# Antibody substitutions at an ArsR regulator interface

The target is an ArsR family transcriptional regulator: MCNDVSCKPPEDVPPNWLRLRNFVRALRFPTRWLIIRYIGNGSRSTREIYEYLIKKGEQLTKSGLYYHLSELKNAGIIEVAGYIEEGGGAPEKVWRLKTKKIVINLLETEEAGD

The starting antibody Fv, numbered sequentially along each chain: VH: QVQLQESGPGLVKPSETLSLTCTVSGFSVSDLIWHWVRQAPGKGLEWLGVIDDDGDTEYNTPFTSRLTISVDTSKNQFSLKLSSVTAADTAVYYCARIFDPASPHWGQGTLVTVSS VL: EIVLTQSPDFQSVTPKEKVTITCRASQSVDFVLHWYQQKPDQSPKLLIKHADELMSGIPSRFSGSGSGTDFTLTINSLEAEDAATYYCQQILSDPITFGQGTKLEIK

This is the structural model for those sequences.
């Protein structure tokens, strides 16, 4: 939310302050950095990510992993790259990085407001 | 519109198995993760467990030996079975979608009474 | 397991007054603390996620604050429809846990 109650940023482009807060919260937890690094320039299924984190000594459940993945996705850091079908069960999601770099311009100008 | 509706017997005898089904409308049951939560009369909320989009489950520790959560994609449903029930299992049982911040949804809840 | 302890358990409040409910976690949950409202015979309703992020459609008289272990839900001008039981919830560490609840009644 903008500091000014009358400020109404575009729906899909929040103010730079809000963008910074969202990224800080999304990247707050070390587990999420492990996920980002493990995905890297490729893609990883939810199960592969879970097994990797357990092997690295993380103490989380599948539910906890889904929370972390959801927050990374909502922040625009990862995205679903596809699905893997295993037997007759539900398709398993495959994840990739949506961005590898976060840039916040401290001096935002009206010229950039396309 | 997403809706969750619990169904099943409202009365279960001690030592038997409590069985509930949650019917999902508006979303495919296979696209998200789904939770069961219960609330004993006059008491607070207690998380029971979750089933994810590839059918894997996680159960709260006190229930690991008695609880089974499963999904039936053909009926767009997921289910709860709690074995060896006692009066302590009398509660309102909710199915829920907890982690979706845009659209968190809970079923209306169904009371299950464990009594002779 | 992270235990959430709410205070008070019960409060009777005059309309238009400010209400403060607290939730203390047995270990840090960072900002991953949610607040639910539950009216009699209804399902819980998410009011605030991540300590301070008000959900869409929730009146602005509701606000949340805190991080780490100490969290507060505030209702700045109580309305009659706010009579309900309020729960804090953490989802950072399994198992998912709820506070014991705070029941608000209108005088």
């Amino acid at each position: 939310m903008c500091n000014d109650v009358s400020c109404k940023p575009p729906e899909d482009v929040p103010p730079n302050w809000l963008r910074l807060r969202n990224f800080v919260r999304a990247l707050r937890f070390p587990t999420r950095w492990l996920i980002i690094r493990y995905i890297g320039n490729g893609s990883r299924s939810t199960r592969e990510i879970y097994e990797y984190l357990i092997k690295k000594g993380e103490q989380l459940t599948k539910s906890g992993l889904y929370y972390h993945l959801s927050e990374l996705k909502n922040a625009g850091i990862i995205e679903v790259a596809g699905y893997i079908e295993e037997g007759g069960g539900a398709p398993e999601k495959v994840w990739r990085l949506k961005t590898k770099k976060i840039v916040i311009n401290l001096l935002e100008t009206e010229e950039a407001g396309d | 519109q997403v809706q969750l509706q619990e169904s099943g017997p409202g009365l279960v005898k001690p030592s038997e198995t409590l069985s509930l089904t949650c019917t999902v409308s508006g979303f495919s049951v296979s696209d998200l993760i789904w939770h069961w939560v219960r609330q004993a009369p006059g008491k607070g909320l207690e998380w029971l467990g979750v089933i994810d989009d590839d059918g894997d489950t996680e159960y709260n520790t006190p229930f690991t030996s008695r609880l089974t959560i499963s999904v039936d994609t053909s009926k767009n449903q997921f289910s709860l079975k709690l074995s060896s029930v006692t009066a302590a299992d009398t509660a309102v049982y909710y199915c829920a979608r907890i982690f979706d911040p845009a659209s968190p949804h809970w079923g209306q809840g169904t009371l299950v009474t464990v009594s002779s | 397991e992270i235990v959430l302890t709410q205070s008070p358990d019960f409060q009777s409040v005059t309309p238009k007054e400010k209400v403060t409910i607290t939730c203390r976690a047995s270990q840090s949950v960072d900002f991953v603390l949610h607040w639910y409202q539950q009216k009699p015979d209804q399902s819980p309703k998410l009011l605030i996620k991540h300590a301070d992020e008000l959900m869409s459609g929730i009146p602005s008289r509701f606000s949340g604050s805190g991080s780490g272990t100490d969290f507060t839900l505030t209702i700045n001008s109580l309305e009659a429809e706010d009579a309900a039981t309020y729960y804090c919830q953490q989802i950072l560490s399994d198992p998912i846990t709820f506070g014991q609840g705070t029941k608000l009644e209108i005088k």

All structures and binding outcomes here are computed predictions, not measurements.

## CDR loops across both chains

Problem: What happens with VH Asp31 to Arg, VH Val50 to Ala and VL Glu53 to Asp?

Solution: Computed binding goes down, so the starting design remains the parent sequence. The original VH residues only graze the target, while VL Glu53 forms a salt bridge with target Arg25. A shorter Asp might reach it less easily, but the variant has no reliable pose to check.

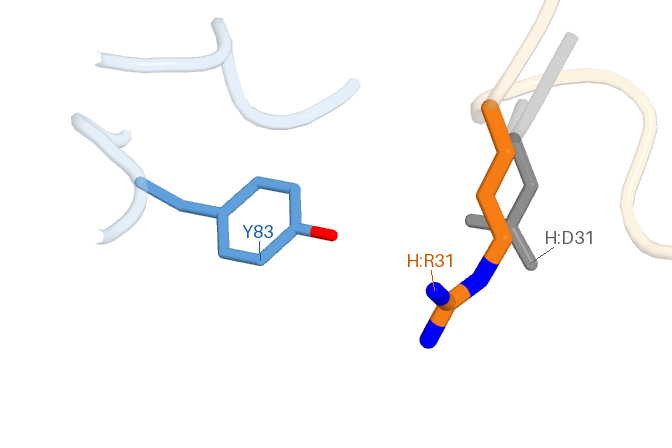
VH Asp31 to Arg near target Tyr83, overlaid on the parent pose, with the old side chain gray, the new one orange and target residues blue. Throughout, dashed lines are the polar contacts of just the one model drawn; the text counts only contacts that most of the models share.

Problem: How do VH Asp52 to Val, VL Asp52 to Glu and VL Ile91 to Tyr fare?

Solution: The calculation strongly disfavors them. In the parent sequence, VH Asp52 pairs with target Lys62, VL Asp52 with target Arg21 and Arg25, and VL Ile91 rests against target Tyr67. Lost charge or added bulk could be responsible, though the new contacts are uncertain.

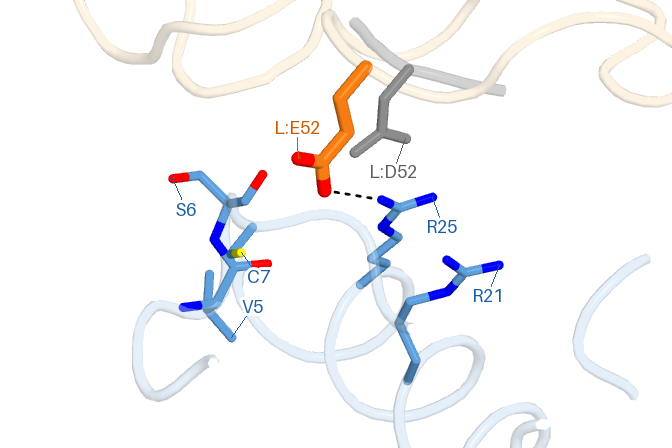
VL Asp52 to Glu beside target Ser6, Arg21 and Arg25.

Problem: What does VL His50 to Arg do alone in CDR-L2?

Solution: Computed binding falls. The histidine hydrogen-bonds to target Tyr67. Arginine cannot be placed with confidence, but its length and positive charge may suit this spot near target Arg25 poorly.

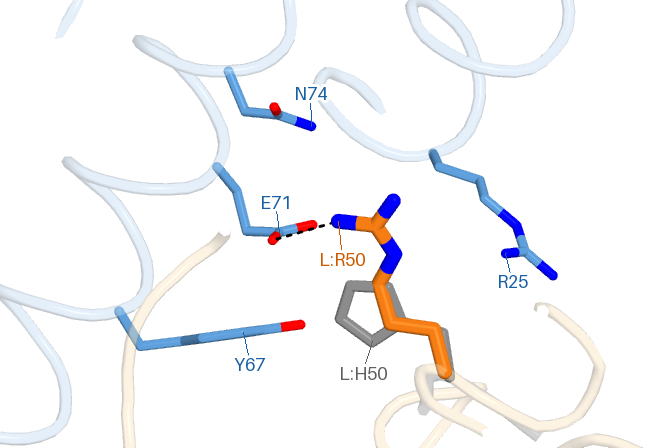
VL His50 to Arg among target Arg25, Tyr67, Glu71 and Asn74.

Problem: What follows from VH Asp31 to Trp, VL Asp30 to Lys and VL Val32 to Trp?

Solution: Computed binding drops sharply, and no dependable pose emerges. Lysine reverses the charge of VL Asp30, the salt-bridge partner of target Arg28, and tryptophan may crowd the place where VL Val32 meets target Phe29 and Tyr67. This round cannot separate the effects.

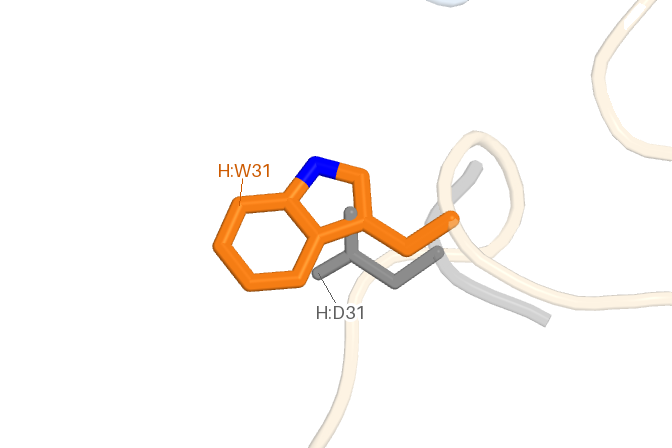
VH Asp31 to Trp overlaid on the parent pose, with no target residue near enough to draw.

Problem: What about VL Val32 to Ile, VL Asp52 to Tyr and VL Ile91 to Trp?

Solution: This set is heavily disfavored by the calculation. It enlarges two side chains that lie against target Tyr67 and removes the acid facing target Arg21 and Arg25. Either change could hurt, but the resulting arrangement is unresolved.

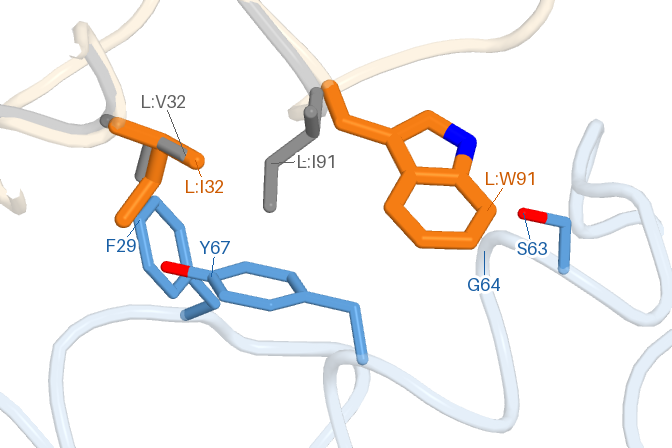
VL Val32 to Ile and VL Ile91 to Trp on the parent pose, near target Phe29 and Tyr67.

Problem: How does the design respond to VH Ile33 to His, VL Phe31 to Leu and VL Asp94 to Glu?

Solution: Computed binding is about unchanged, and the parent sequence stays. VH His33 still meets target Tyr66, VL Leu31 keeps target Arg28 and Phe29 but loses Arg25, and VL Glu94 hydrogen-bonds to target Thr61 and Ser63. The pose shifts, joining VL Lys49 to target Glu71 while parting VH Asp53 from target Tyr66 and VH Asp54 from target Lys62. Gains and losses seem to cancel.

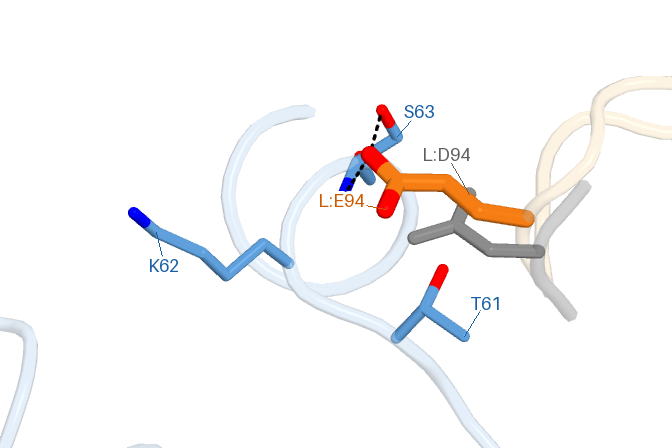
VL Asp94 to Glu near target Thr61, Lys62 and Ser63, with the old binder laid onto the new pose.

Problem: What comes of VH Ile33 to Gln, VH Asp52 to Tyr and VL His50 to Lys?

Solution: The calculation disfavors the trio. Both original VH residues lie against target Tyr66, VH Asp52 also pairs with target Lys62, and VL His50 bonds to target Tyr67. Disturbing these contacts is a plausible cause, though no trustworthy pose confirms it.

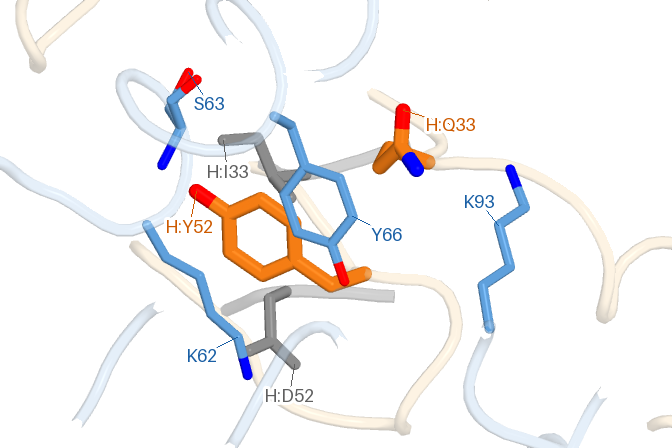
VH Asp52 to Tyr and VH Ile33 to Gln near target Lys62, Ser63, Tyr66 and Lys93.

## CDR-L1 and CDR-L3

Problem: Where do VL Asp30 to Asn, VL Leu92 to Tyr and VL Asp94 to Asn lead?

Solution: Computed binding goes down steeply. The acids contacting target Arg28 and Thr61 become neutral amides, and a bulkier ring replaces the leucine against target Phe29. With no settled pose, the cause remains open.

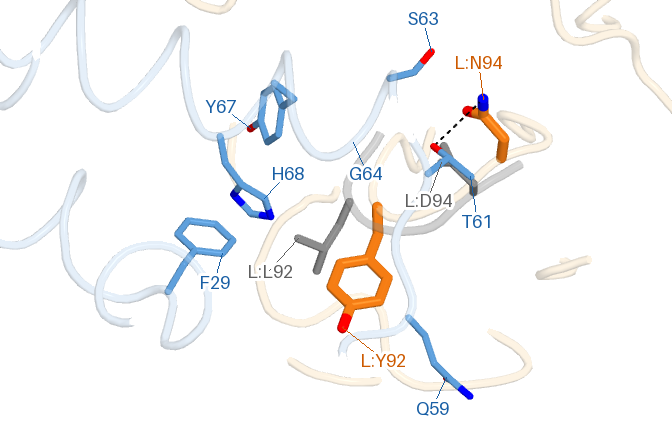
VL Asp94 to Asn and VL Leu92 to Tyr near target Phe29, Thr61, Ser63 and Tyr67.

Problem: And VL Asp30 to Ser, VL Val32 to Ile and VL Asp94 to Leu?

Solution: These are strongly disfavored by the calculation. Leucine cannot make the side-chain hydrogen bond that VL Asp94 offers target Thr61, and isoleucine may be too large beside target Phe29 and Tyr67. Both are inferences, since the variant's placement is uncertain.

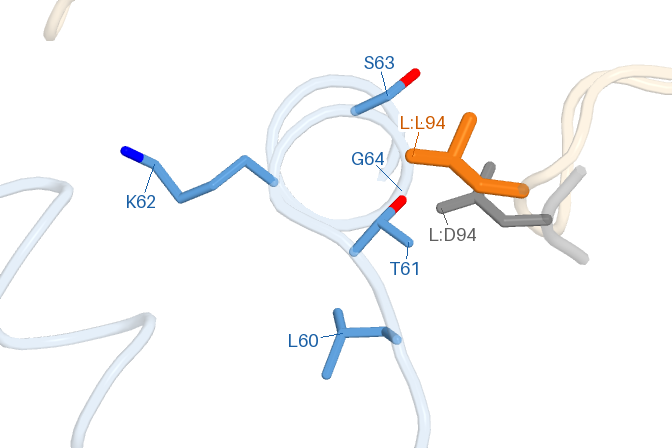
VL Asp94 to Leu on the parent pose, near target Thr61, Lys62 and Ser63.

Problem: What is the effect of VL Phe31 to Ser by itself?

Solution: It sends computed binding far down. The phenylalanine ring lies against target Arg25, Arg28 and Phe29, a surface that small, polar serine probably cannot cover. No reliable complex is predicted, and the starting design is still the parent sequence.

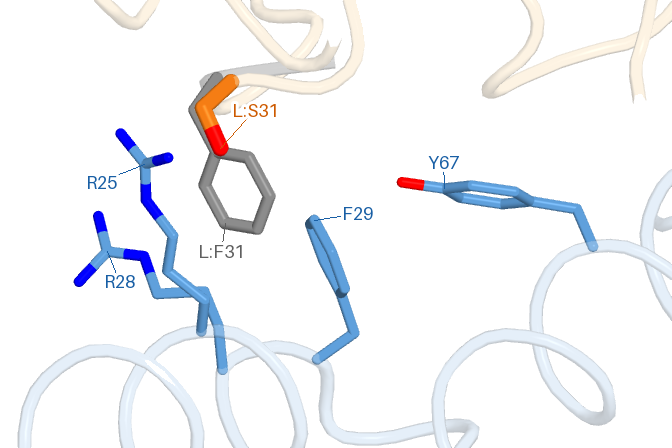
VL Phe31 to Ser on the parent pose, with target Arg25, Arg28, Phe29 and Tyr67.

## CDR-H1 and CDR-H2

Problem: How do VH Ile33 to Val, VH Asp54 to Glu and VL Asp94 to Asn fare?

Solution: Computed binding goes up, and all three enter the parent sequence. VH Val33 stays against target Tyr66. The longer VH Glu54 keeps the salt bridge to target Lys62, touches Glu92 and hydrogen-bonds to the backbone of Lys93. VL Asn94 trades target Thr61 for a hydrogen bond to Ser63, while VH Glu58 gains bonds to both. This richer polar network may explain the gain, but no single substitution can be credited.

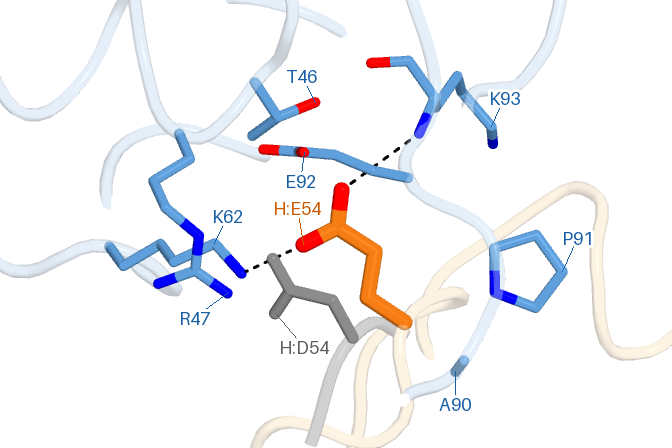
VH Asp54 to Glu near target Lys62, Glu92 and Lys93.

Problem: What does VH Leu32 to Asp do in CDR-H1?

Solution: The substitution is favored by the calculation and carried forward. Leucine has no lasting target contact, and aspartate only brushes target Lys93. Neighboring VH Asp31 gains a hydrogen bond to target Tyr83, while VH Glu54 loses its bond to the target Lys93 backbone and VL Glu53 its packing against target Arg25. An extra acid near a lysine may help, but the contacts do not clearly explain the result.

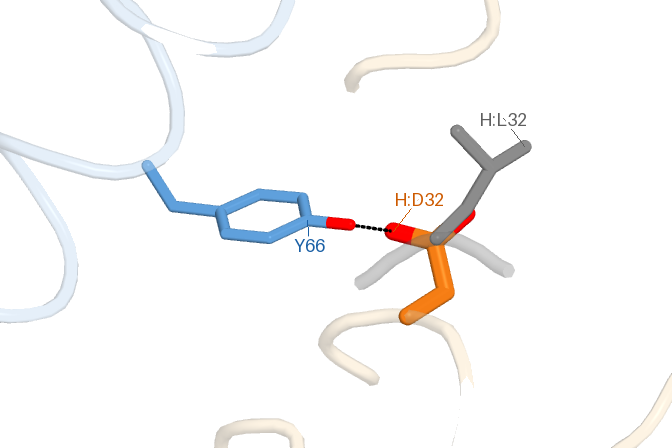
VH Leu32 to Asp near target Tyr66.

## CDR-L2 and CDR-L1

Problem: What happens with VL Asp52 to Tyr alone?

Solution: Computed binding plunges. The salt bridges to target Arg21 and Arg25 vanish, tyrosine finds no steady partner, and VL His50 loses a backbone hydrogen bond to target Arg25. These arginines appear to need a negative charge opposite them.

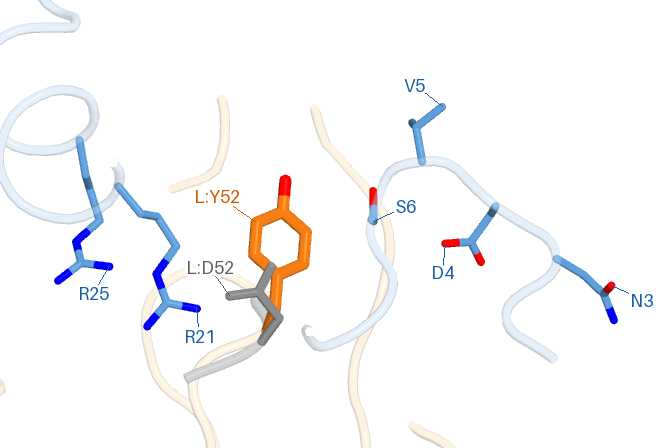
VL Asp52 to Tyr near target Val5, Ser6, Arg21 and Arg25.

Problem: What results from VH Ser103 to Asn, VL Asp30 to Ser and VL Leu54 to Gln?

Solution: The calculation favors this variant, which becomes the parent sequence. VL Ser30 keeps target Phe29 but gives up Arg28, so that salt bridge seems dispensable here. VH position 103 has no steady target contact before or after, and VL Gln54 newly skims target Lys8. Elsewhere, VH Asp52 gains a hydrogen bond to target Tyr66 and VH Phe99 meets target Gly64. The benefit may be indirect and cannot be assigned to one substitution.

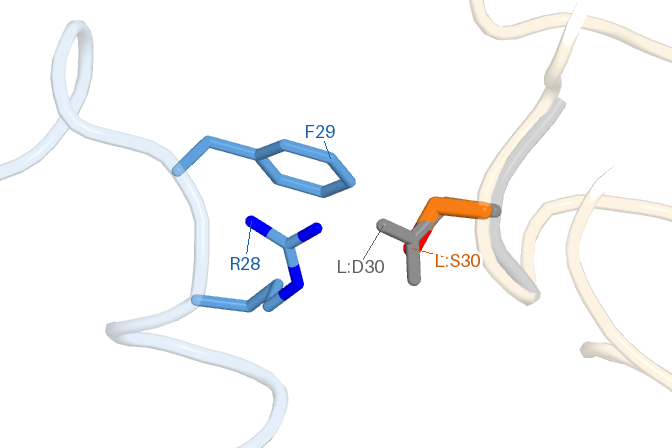
VL Asp30 to Ser beside target Arg28 and Phe29.

Problem: How does VL Asp52 to Trp compare?

Solution: It is strongly disfavored by the calculation. Tryptophan spreads over target Ser6 through Pro9 and Arg21, and hydrogen-bonds to the Ser6 backbone. Other loops gain bonds to target Ser70 and Glu71. However, the aspartate's salt bridges disappear, as does the bond from VH Asp52 to target Tyr66. Broader contact apparently cannot replace charge pairing.

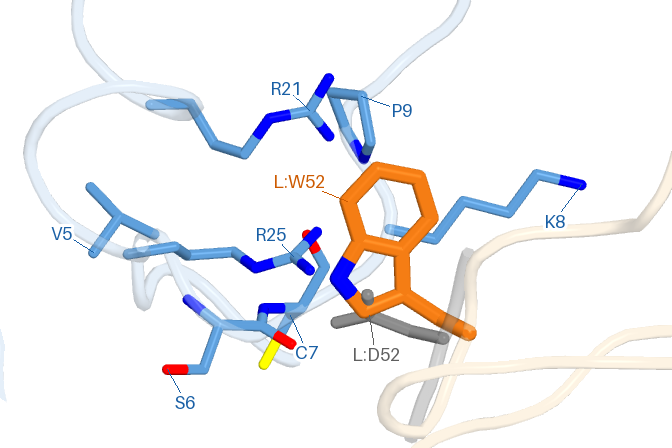
VL Asp52 to Trp with target Val5 through Pro9, Arg21 and Arg25.

Problem: What does VL Ser30 to Gly change?

Solution: Computed binding goes down, so serine stays. Glycine loses the contact with target Phe29, and the hydrogen bonds from VH Asp31 to target Tyr83 and VH Asp52 to target Tyr66 also go. A side chain here may help seat CDR-L1, whereas glycine may loosen it.

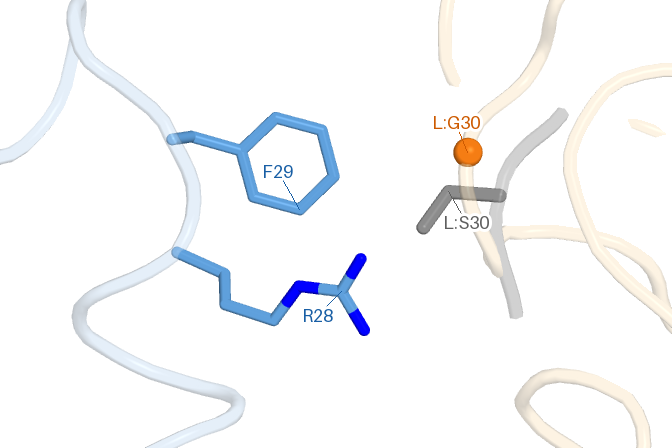
VL Ser30 to Gly beside target Arg28 and Phe29.

## The whole interface

The best design comes from round 14, with computed binding far above the start and a confidently predicted interface. It carries VH Leu32 to Asp, Ile33 to Val, Asp54 to Glu and Ser103 to Asn, together with VL Asp30 to Ser, Leu54 to Gln and Asp94 to Asn.

Its sequence: VH: QVQLQESGPGLVKPSETLSLTCTVSGFSVSDDVWHWVRQAPGKGLEWLGVIDDEGDTEYNTPFTSRLTISVDTSKNQFSLKLSSVTAADTAVYYCARIFDPANPHWGQGTLVTVSS VL: EIVLTQSPDFQSVTPKEKVTITCRASQSVSFVLHWYQQKPDQSPKLLIKHADEQMSGIPSRFSGSGSGTDFTLTINSLEAEDAATYYCQQILSNPITFGQGTKLEIK

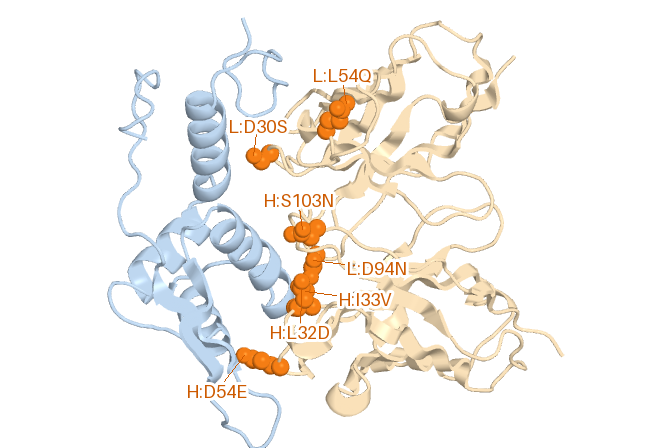
The final complex, with the target pale blue, the binder pale orange and side chains that differ from the start as orange spheres.

The predictions favor acids opposite the target's basic residues. VL Asp52, facing target Arg21 and Arg25, is the clearest case, with VL Glu53 alongside. VH Asp52, Glu54 and Asp56 surround target Lys62, and VH Asp53 pairs with target Lys93, near which Asp is preferred to Leu at VH position 32.

They also favor close hydrophobic packing: VL Phe31, Val32 and Leu92 on target Phe29, VL Ile91 and VH Phe99 on target Tyr67, and VH Val33 on target Tyr66. Polar side chains complete the fit, with VL His50 bonding to target Tyr67, VH Glu58 and VL Asn94 bonding to target Ser63, and the small VL Ser30 touching target Phe29.

The predictions argue against aromatics at VL position 52, Ser at VL 31, Arg at VL 50 and Gly at VL 30. Larger residues at VL 32, 91 and 92, and loss of the acid at VH 52, also look unfavorable, though they are tested only alongside other substitutions.